Target, a bacterial glutathione peroxidase: MTIYDIPVHTLAGEPASLADYRGRALLIVNVASKCGLTPQYAGLERLHETYAGRGFSVLGVPCNQFGGQEPGTADEIAQFCSTTYGVTFPLLEKTEVNGPGRHPLYSVLAAVPDSDGEAGDIQWNFEKFLVSPAGEVVRRFRPGTTPEDPELVKAVESELP

Starting design, a 63-residue minibinder: KFDFDNIETYEEVDALYLYVLYEGKGSKSHKELKELLNKNLPPEEFRKGLVEVGKEYEKRKNQ

Folding the sequences together gives this model.
Amino acid sequence: MTIYDIPVHTLAGEPASLADYRGRALLIVNVASKCGLTPQYAGLERLHETYAGRGFSVLGVPCNQFGGQEPGTADEIAQFCSTTYGVTFPLLEKTEVNGPGRHPLYSVLAAVPDSDGEAGDIQWNFEKFLVSPAGEVVRRFRPGTTPEDPELVKAVESELP
Amino acid sequence: KFDFDNIETYEEVDALYLYVLYEGKGSKSHKELKELLNKNLPPEEFRKGLVEVGKEYEKRKNQ
């Protein structure tokens, strides 16, 4: 199963298709506006800007499940991302990533092991999943791995079409 | 090393959370941390619960 058949909605609440990313590498990141890791937005934006012309996109997934650190409405989240970090990559609607209400996308993502061979629940804000241009999840980076991390950057480059 | 009376900023909350998550892997405190997270508490209530979990982890670690 690729991720392309899983229905999603944009941050504004509009239906969207992950199949629009077919042919591009994708970095899917659960995000929050009120987290000590929130400065990673700057690195994610730089990564997006650096590689977007080479078949890559970051995709942000706002989530309030980690310490209540994303309490805002869609409009508040959009305003924060735009004004504070100049985010240009797309965001999905606020989404549950763990538990019985988990979005089906995160059922697929959570099955993928990290570099230590561990799959399972999302651990905190800013966990990252690299998806190939064919829609297969190929890498999982835990929250502390920054967007500038050499292994992450190398993995992104290796998936460019 | 944490000053449990002064866990107030987002950075301090994150640091304590990740400390228990990673250093406490496999412990009772790690399980309690996951249970706390699953309550989906507002930030202030989460922070207070996290401080309690962190204090207990340090107590258990030193026994």

The target site consists mostly of loops, including Lys34 to Gly36, Asn64 to Gln69, Gln123, Trp124 and Pro143, alongside the helical Leu37. The binder's first helix lies against target Gly36, Gln123 and Trp124, its second meets Phe66, and its third meets Gly67, Gly68 and Trp124. All mutations are in the binder. Every structure here, and every gain, loss or lack of change, is computed rather than measured.

## Mutant 1

What does L18F do in the first helix?

Result: It is predicted to be beneficial and becomes the running best. Leu18 packs against target Trp124, while Phe18 also reaches Pro143, probably because its ring covers more nonpolar surface. Binder Asp14 gains a hydrogen bond to Trp124, and binder Tyr22 now leans on target Gln123.

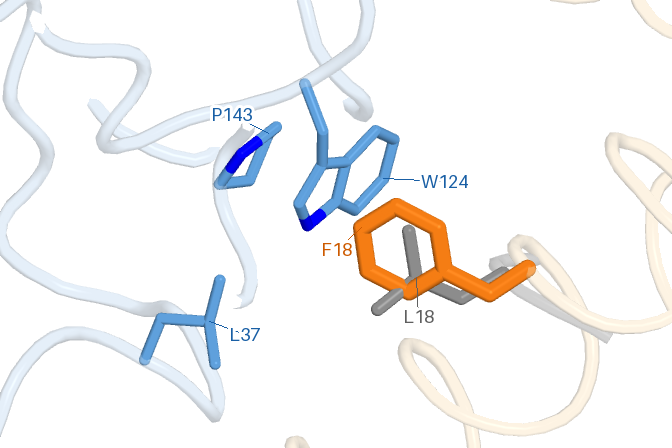
L18F near target Leu37, Trp124 and Pro143, with the old side chain gray, the new one orange and target residues blue. Only one of the repeated predictions is pictured each time, with dashes for its possible hydrogen bonds; the text counts only contacts that most of the models share.

## Mutant 2

How does Y17N+L37V compare with the running best?

Result: The pair is predicted to be deleterious. In the first helix, Asn17 still touches target Trp124 but lacks Tyr17's hydrogen bond to the Gln123 backbone. In the second, Val37 keeps leucine's contact with target Phe66. Binder Asp14 trades packing on Gly36 for a hydrogen bond to Gln69. Either shortened side chain could be responsible.

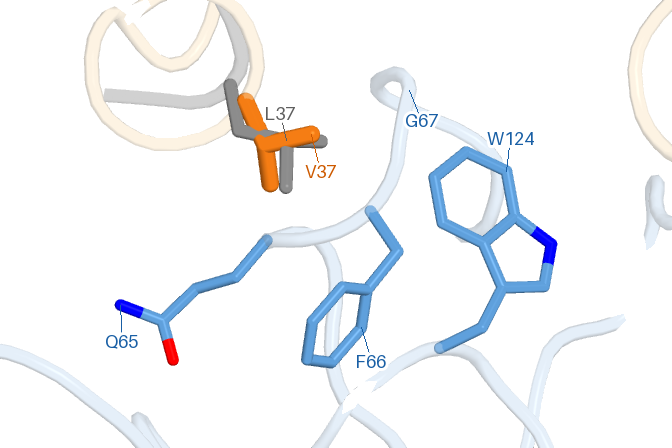
L37V near target Gln65, Phe66, Gly67 and Trp124.

## Mutant 3

What happens with F46V in the third helix?

Result: This is predicted to be strongly deleterious. Phe46 rests against target Gly67 and Trp124, and with valine the binder has no reliable placement. Glycine leaves its backbone exposed to a flat ring, and valine is probably too short to cover that surface.

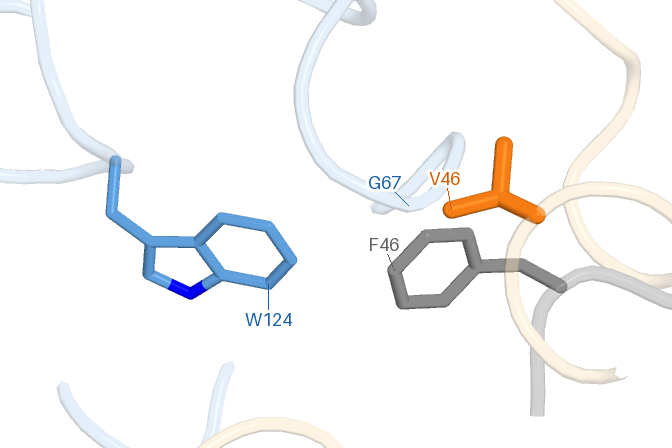
F46V near target Gly67 and Trp124.

## Mutant 4

What is the effect of E23D?

Result: It is predicted to be neutral. Neither acid makes a lasting target contact from this first-helix position, and the charge is preserved.

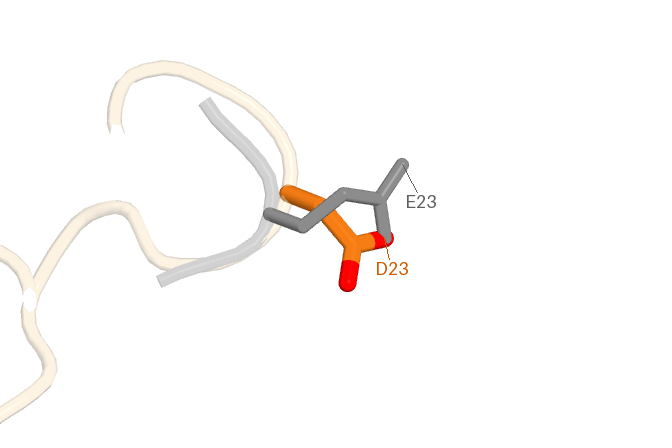
E23D, with no target residue near enough to draw.

## Mutant 5

How does Y22L+F46L fare?

Result: The combination is predicted to be strongly deleterious. It replaces Tyr22, which hydrogen-bonds to target Gln123, and Phe46, which covers Gly67 and Trp124. No dependable complex emerges. Mutant 3 makes the loss of Phe46 a likely cause, though leucine is not tested there alone.

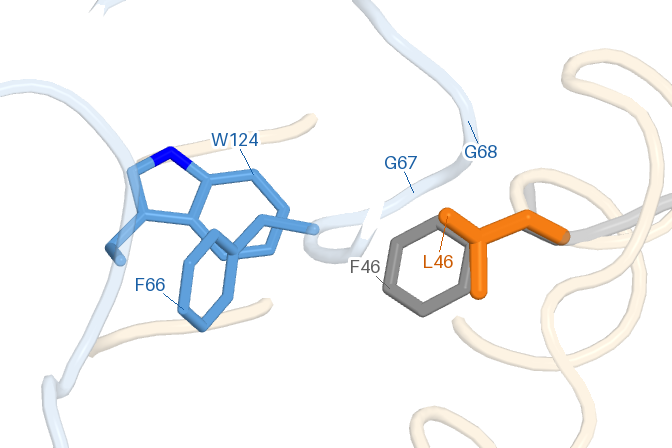
F46L, laid onto the earlier design's pose, near target Phe66, Gly67, Gly68 and Trp124.

## Mutant 6

What does L37N do in the second helix?

Result: The mutation is predicted to be deleterious. Binder Leu37 packs against target Phe66, whereas Asn37 only grazes Gln65 and Trp124. Binder Tyr22 also stops packing on Gln123. A polar amide is probably a poor partner for the Phe66 ring.

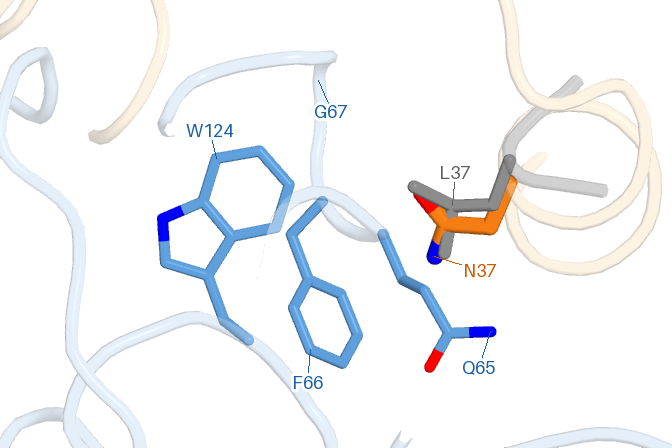
L37N near target Gln65, Phe66, Gly67 and Trp124.

## Mutant 7

What follows from E8D?

Result: This change is predicted to be neutral. Binder position 8 lies in a loop and has no persistent target contact with either acid.

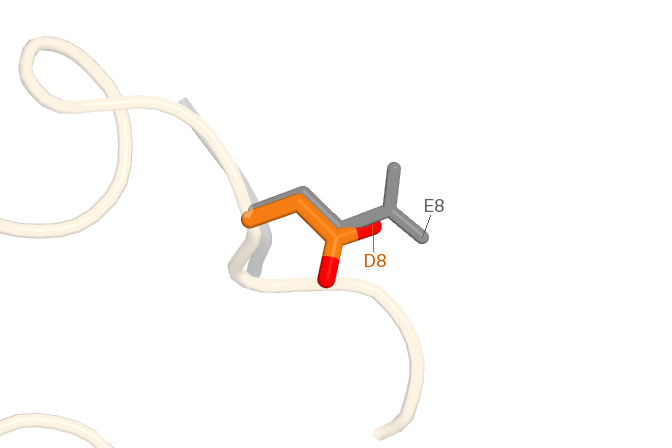
E8D, with no target residue near enough to draw.

## Mutant 8

How does P42A compare?

Result: It is predicted to make little difference. Proline and alanine both just brush target Gly67, and this binder loop seems not to need proline's rigidity.

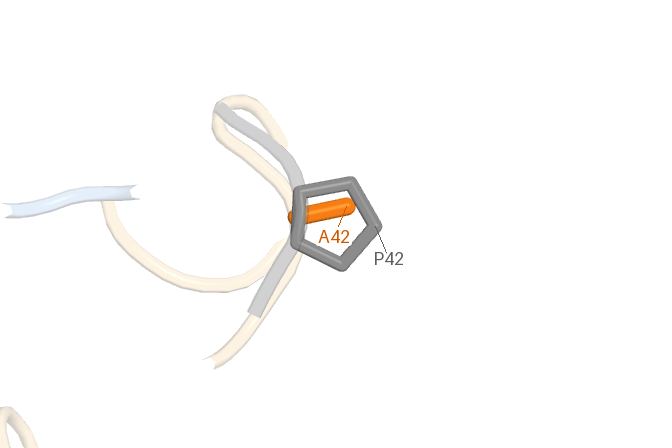
P42A, with no target residue near enough to draw.

## Mutant 9

What does E11Q do in the first helix?

Result: The swap is predicted to be deleterious. Glu11 and Gln11 both pack against target Gly36, so the contacts do not explain the loss. The missing negative charge may matter.

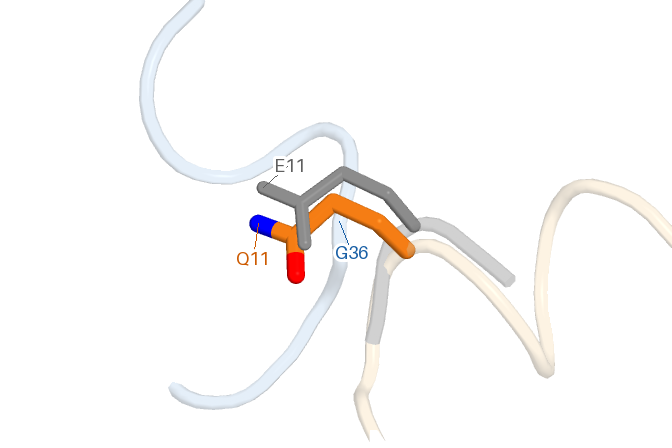
E11Q near target Gly36.

## Mutant 10

What happens with P43Y+G54A in the third helix?

Result: The pair is predicted to be strongly beneficial and becomes the running best, retaining L18F. Pro43 sits against target Gly68, while the longer Tyr43 lies against Gln69, where its ring may offer a broader surface. Position 54 has no regular target contact before or after, but alanine generally stabilizes a helix better than glycine. The credit cannot be divided between them.

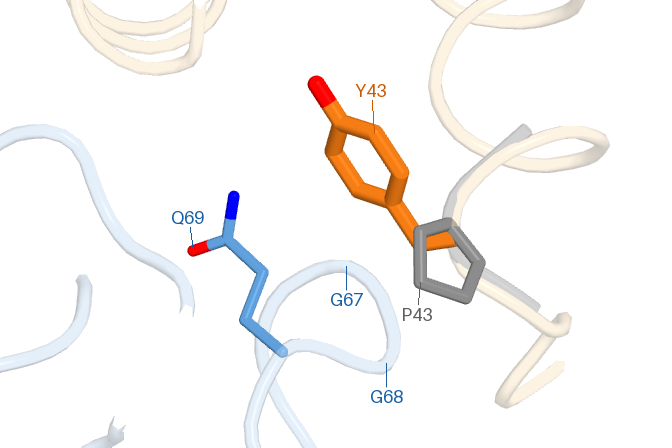
P43Y near target Gly67, Gly68 and Gln69.

## Mutant 11

What is the effect of L37F?

Result: It is predicted to be strongly deleterious. Binder Phe37 keeps leucine's contact with target Phe66 and adds Trp124, so contacts alone do not account for this. The ring may be too bulky. Together with mutant 6, this suggests a need for a nonpolar side chain of moderate size.

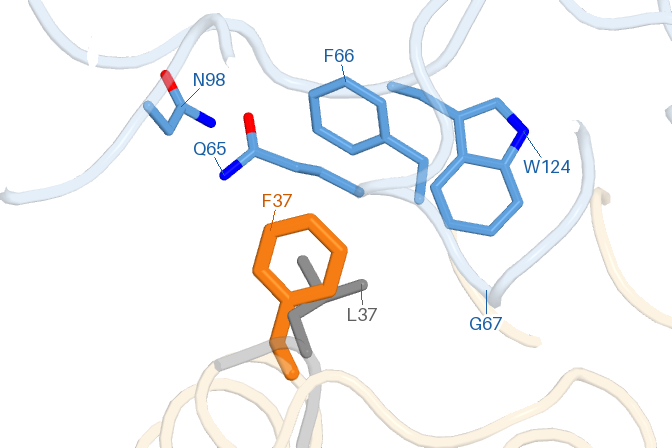
L37F near target Gln65, Phe66, Gly67, Asn98 and Trp124.

## Mutant 12

How does N40Y+Y43Q fare?

Result: Together they are predicted to be strongly deleterious. In the running best, the binder's loop residue Asn40 skims target Asn64 and Gln65, and Tyr43 lies against Gln69. The mutant's position on the target is uncertain. Crowding at 40, loss of the ring at 43, or both could be responsible.

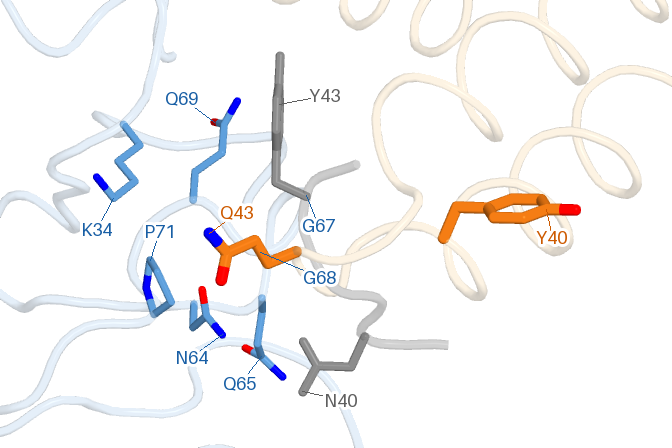
N40Y+Y43Q, laid onto the earlier design's pose, near target Lys34, Asn64, Gln65, Gly67, Gly68, Gln69 and Pro71.

## Mutant 13

What does L21F do in the first helix?

Result: It is predicted to be neutral. Leucine and phenylalanine both pack against target Gln123, so the larger side chain finds no new partner. Binder Asp14 picks up packing on Trp124 without evident benefit.

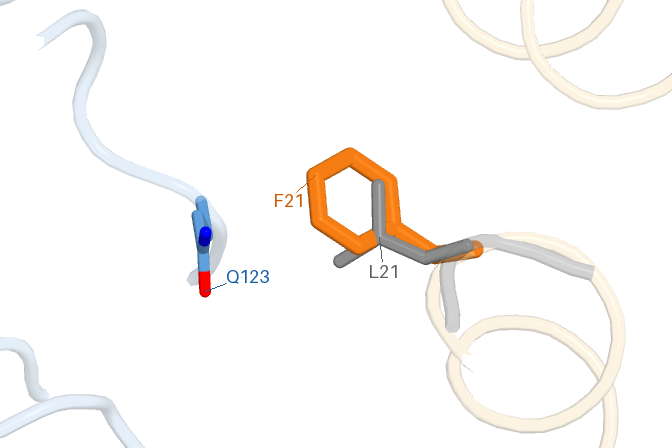
L21F near target Gln123.

## Mutant 14

What follows from Y22H?

Result: The effect is predicted to be negligible. Tyr22 packs against target Gln123 and hydrogen-bonds to it, while His22 makes only a glancing contact. That hydrogen bond appears dispensable, perhaps because water can replace it.

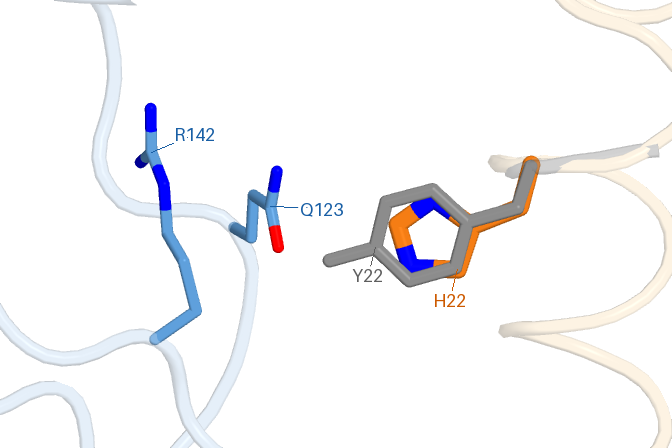
Y22H near target Gln123 and Arg142.

## Mutant 15

How does E11D+L21F compare with the running best?

Result: The combination is predicted to be neutral. Phe21 again keeps leucine's contact with target Gln123, while Asp11 has a much lighter contact with Gly36 than Glu11 does. Since L21F alone is neutral and E11Q is deleterious, charge may matter more than packing at position 11.

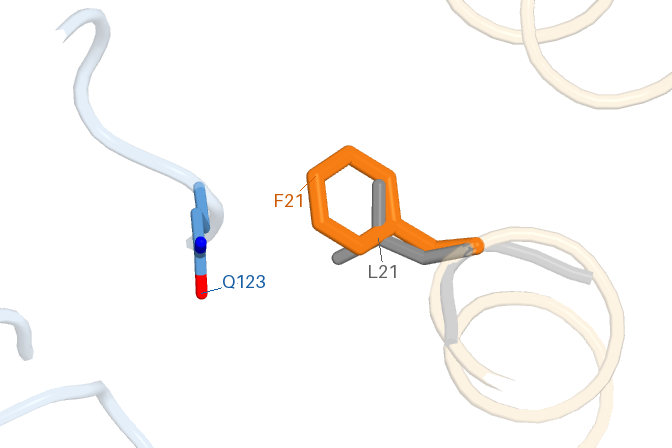
L21F near target Gln123.

## Mutant 16

What happens with F18S+Y43R?

Result: This pair is predicted to be strongly deleterious. It removes the Phe18 ring from target Trp124 and Pro143 and the Tyr43 ring from Gln69, and no trustworthy docking results. Small, polar serine and flexible, charged arginine probably replace those surfaces poorly, but their effects cannot be separated.

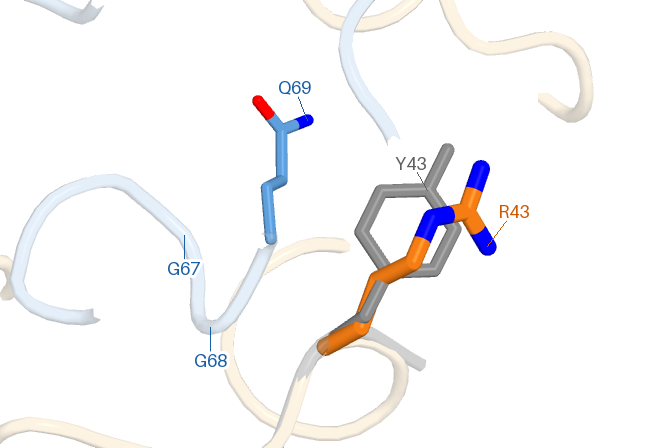
Y43R near target Gly67, Gly68 and Gln69.

## Mutant 17

What is the effect of Y22E?

Result: It is predicted to be neutral. Glu22 gives up tyrosine's hydrogen bond and packing with target Gln123 and finds no stable substitute. As with histidine, the loss seems to cost little, which further points to F46L in mutant 5.

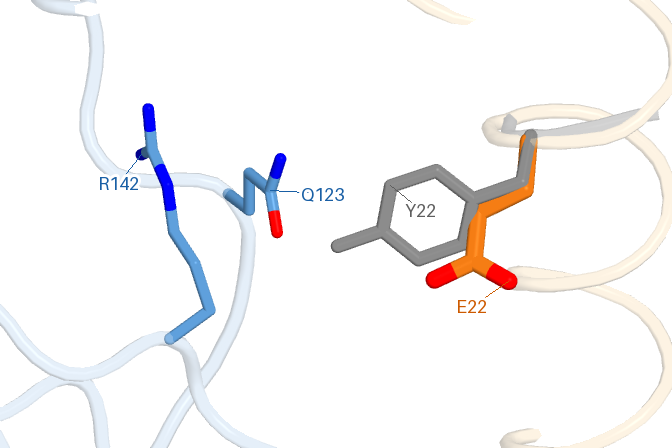
Y22E near target Gln123 and Arg142.

## The overall best

Mutant 10 is the overall best, carrying L18F+P43Y+G54A. It is predicted to be far better than the starting design, and its interface is modelled with confidence.

Final sequence: KFDFDNIETYEEVDALYFYVLYEGKGSKSHKELKELLNKNLPYEEFRKGLVEVAKEYEKRKNQ

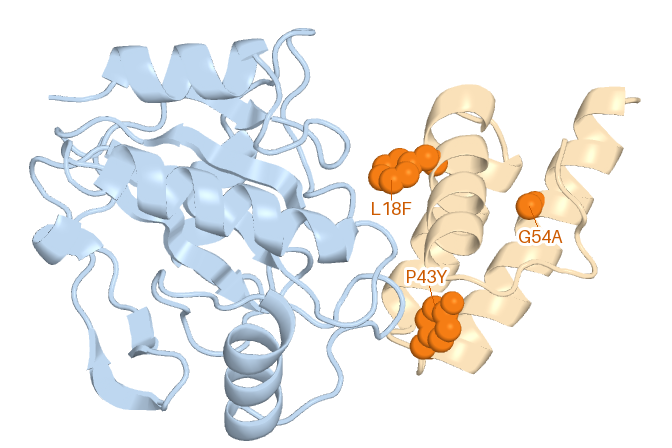
The final complex, with the target pale blue, the binder pale orange and the side chains that differ from the start as orange spheres.

## What this target wants

The predictions favor nonpolar cover around target Trp124 and the neighboring loops. That means binder Phe18 against Trp124 and Pro143, Phe46 against Gly67 and Trp124, and a medium-sized Leu37 against Phe66. They also favor Tyr43 against target Gln69 together with Ala54 in the third helix, although these are introduced only as a pair.

Along the first helix, they favor an acid at position 11, beside target Gly36. The best design also retains Tyr10 against target Lys34 and Cys35, Asp14 hydrogen-bonded to Trp124 and the backbone of Gly36 and Leu37, and Tyr17 hydrogen-bonded to the Gln123 backbone, though none of these is mutated alone. Binder positions 8, 21, 23 and 42 tolerate the substitutions tried, and position 22 accepts histidine or glutamate.

The predictions argue against shrinking Phe46, placing a polar or bulky aromatic residue at binder position 37, and neutralizing position 11. Paired mutants also suggest caution about shortening Tyr17, enlarging Asn40, or giving up the rings at 18 and 43.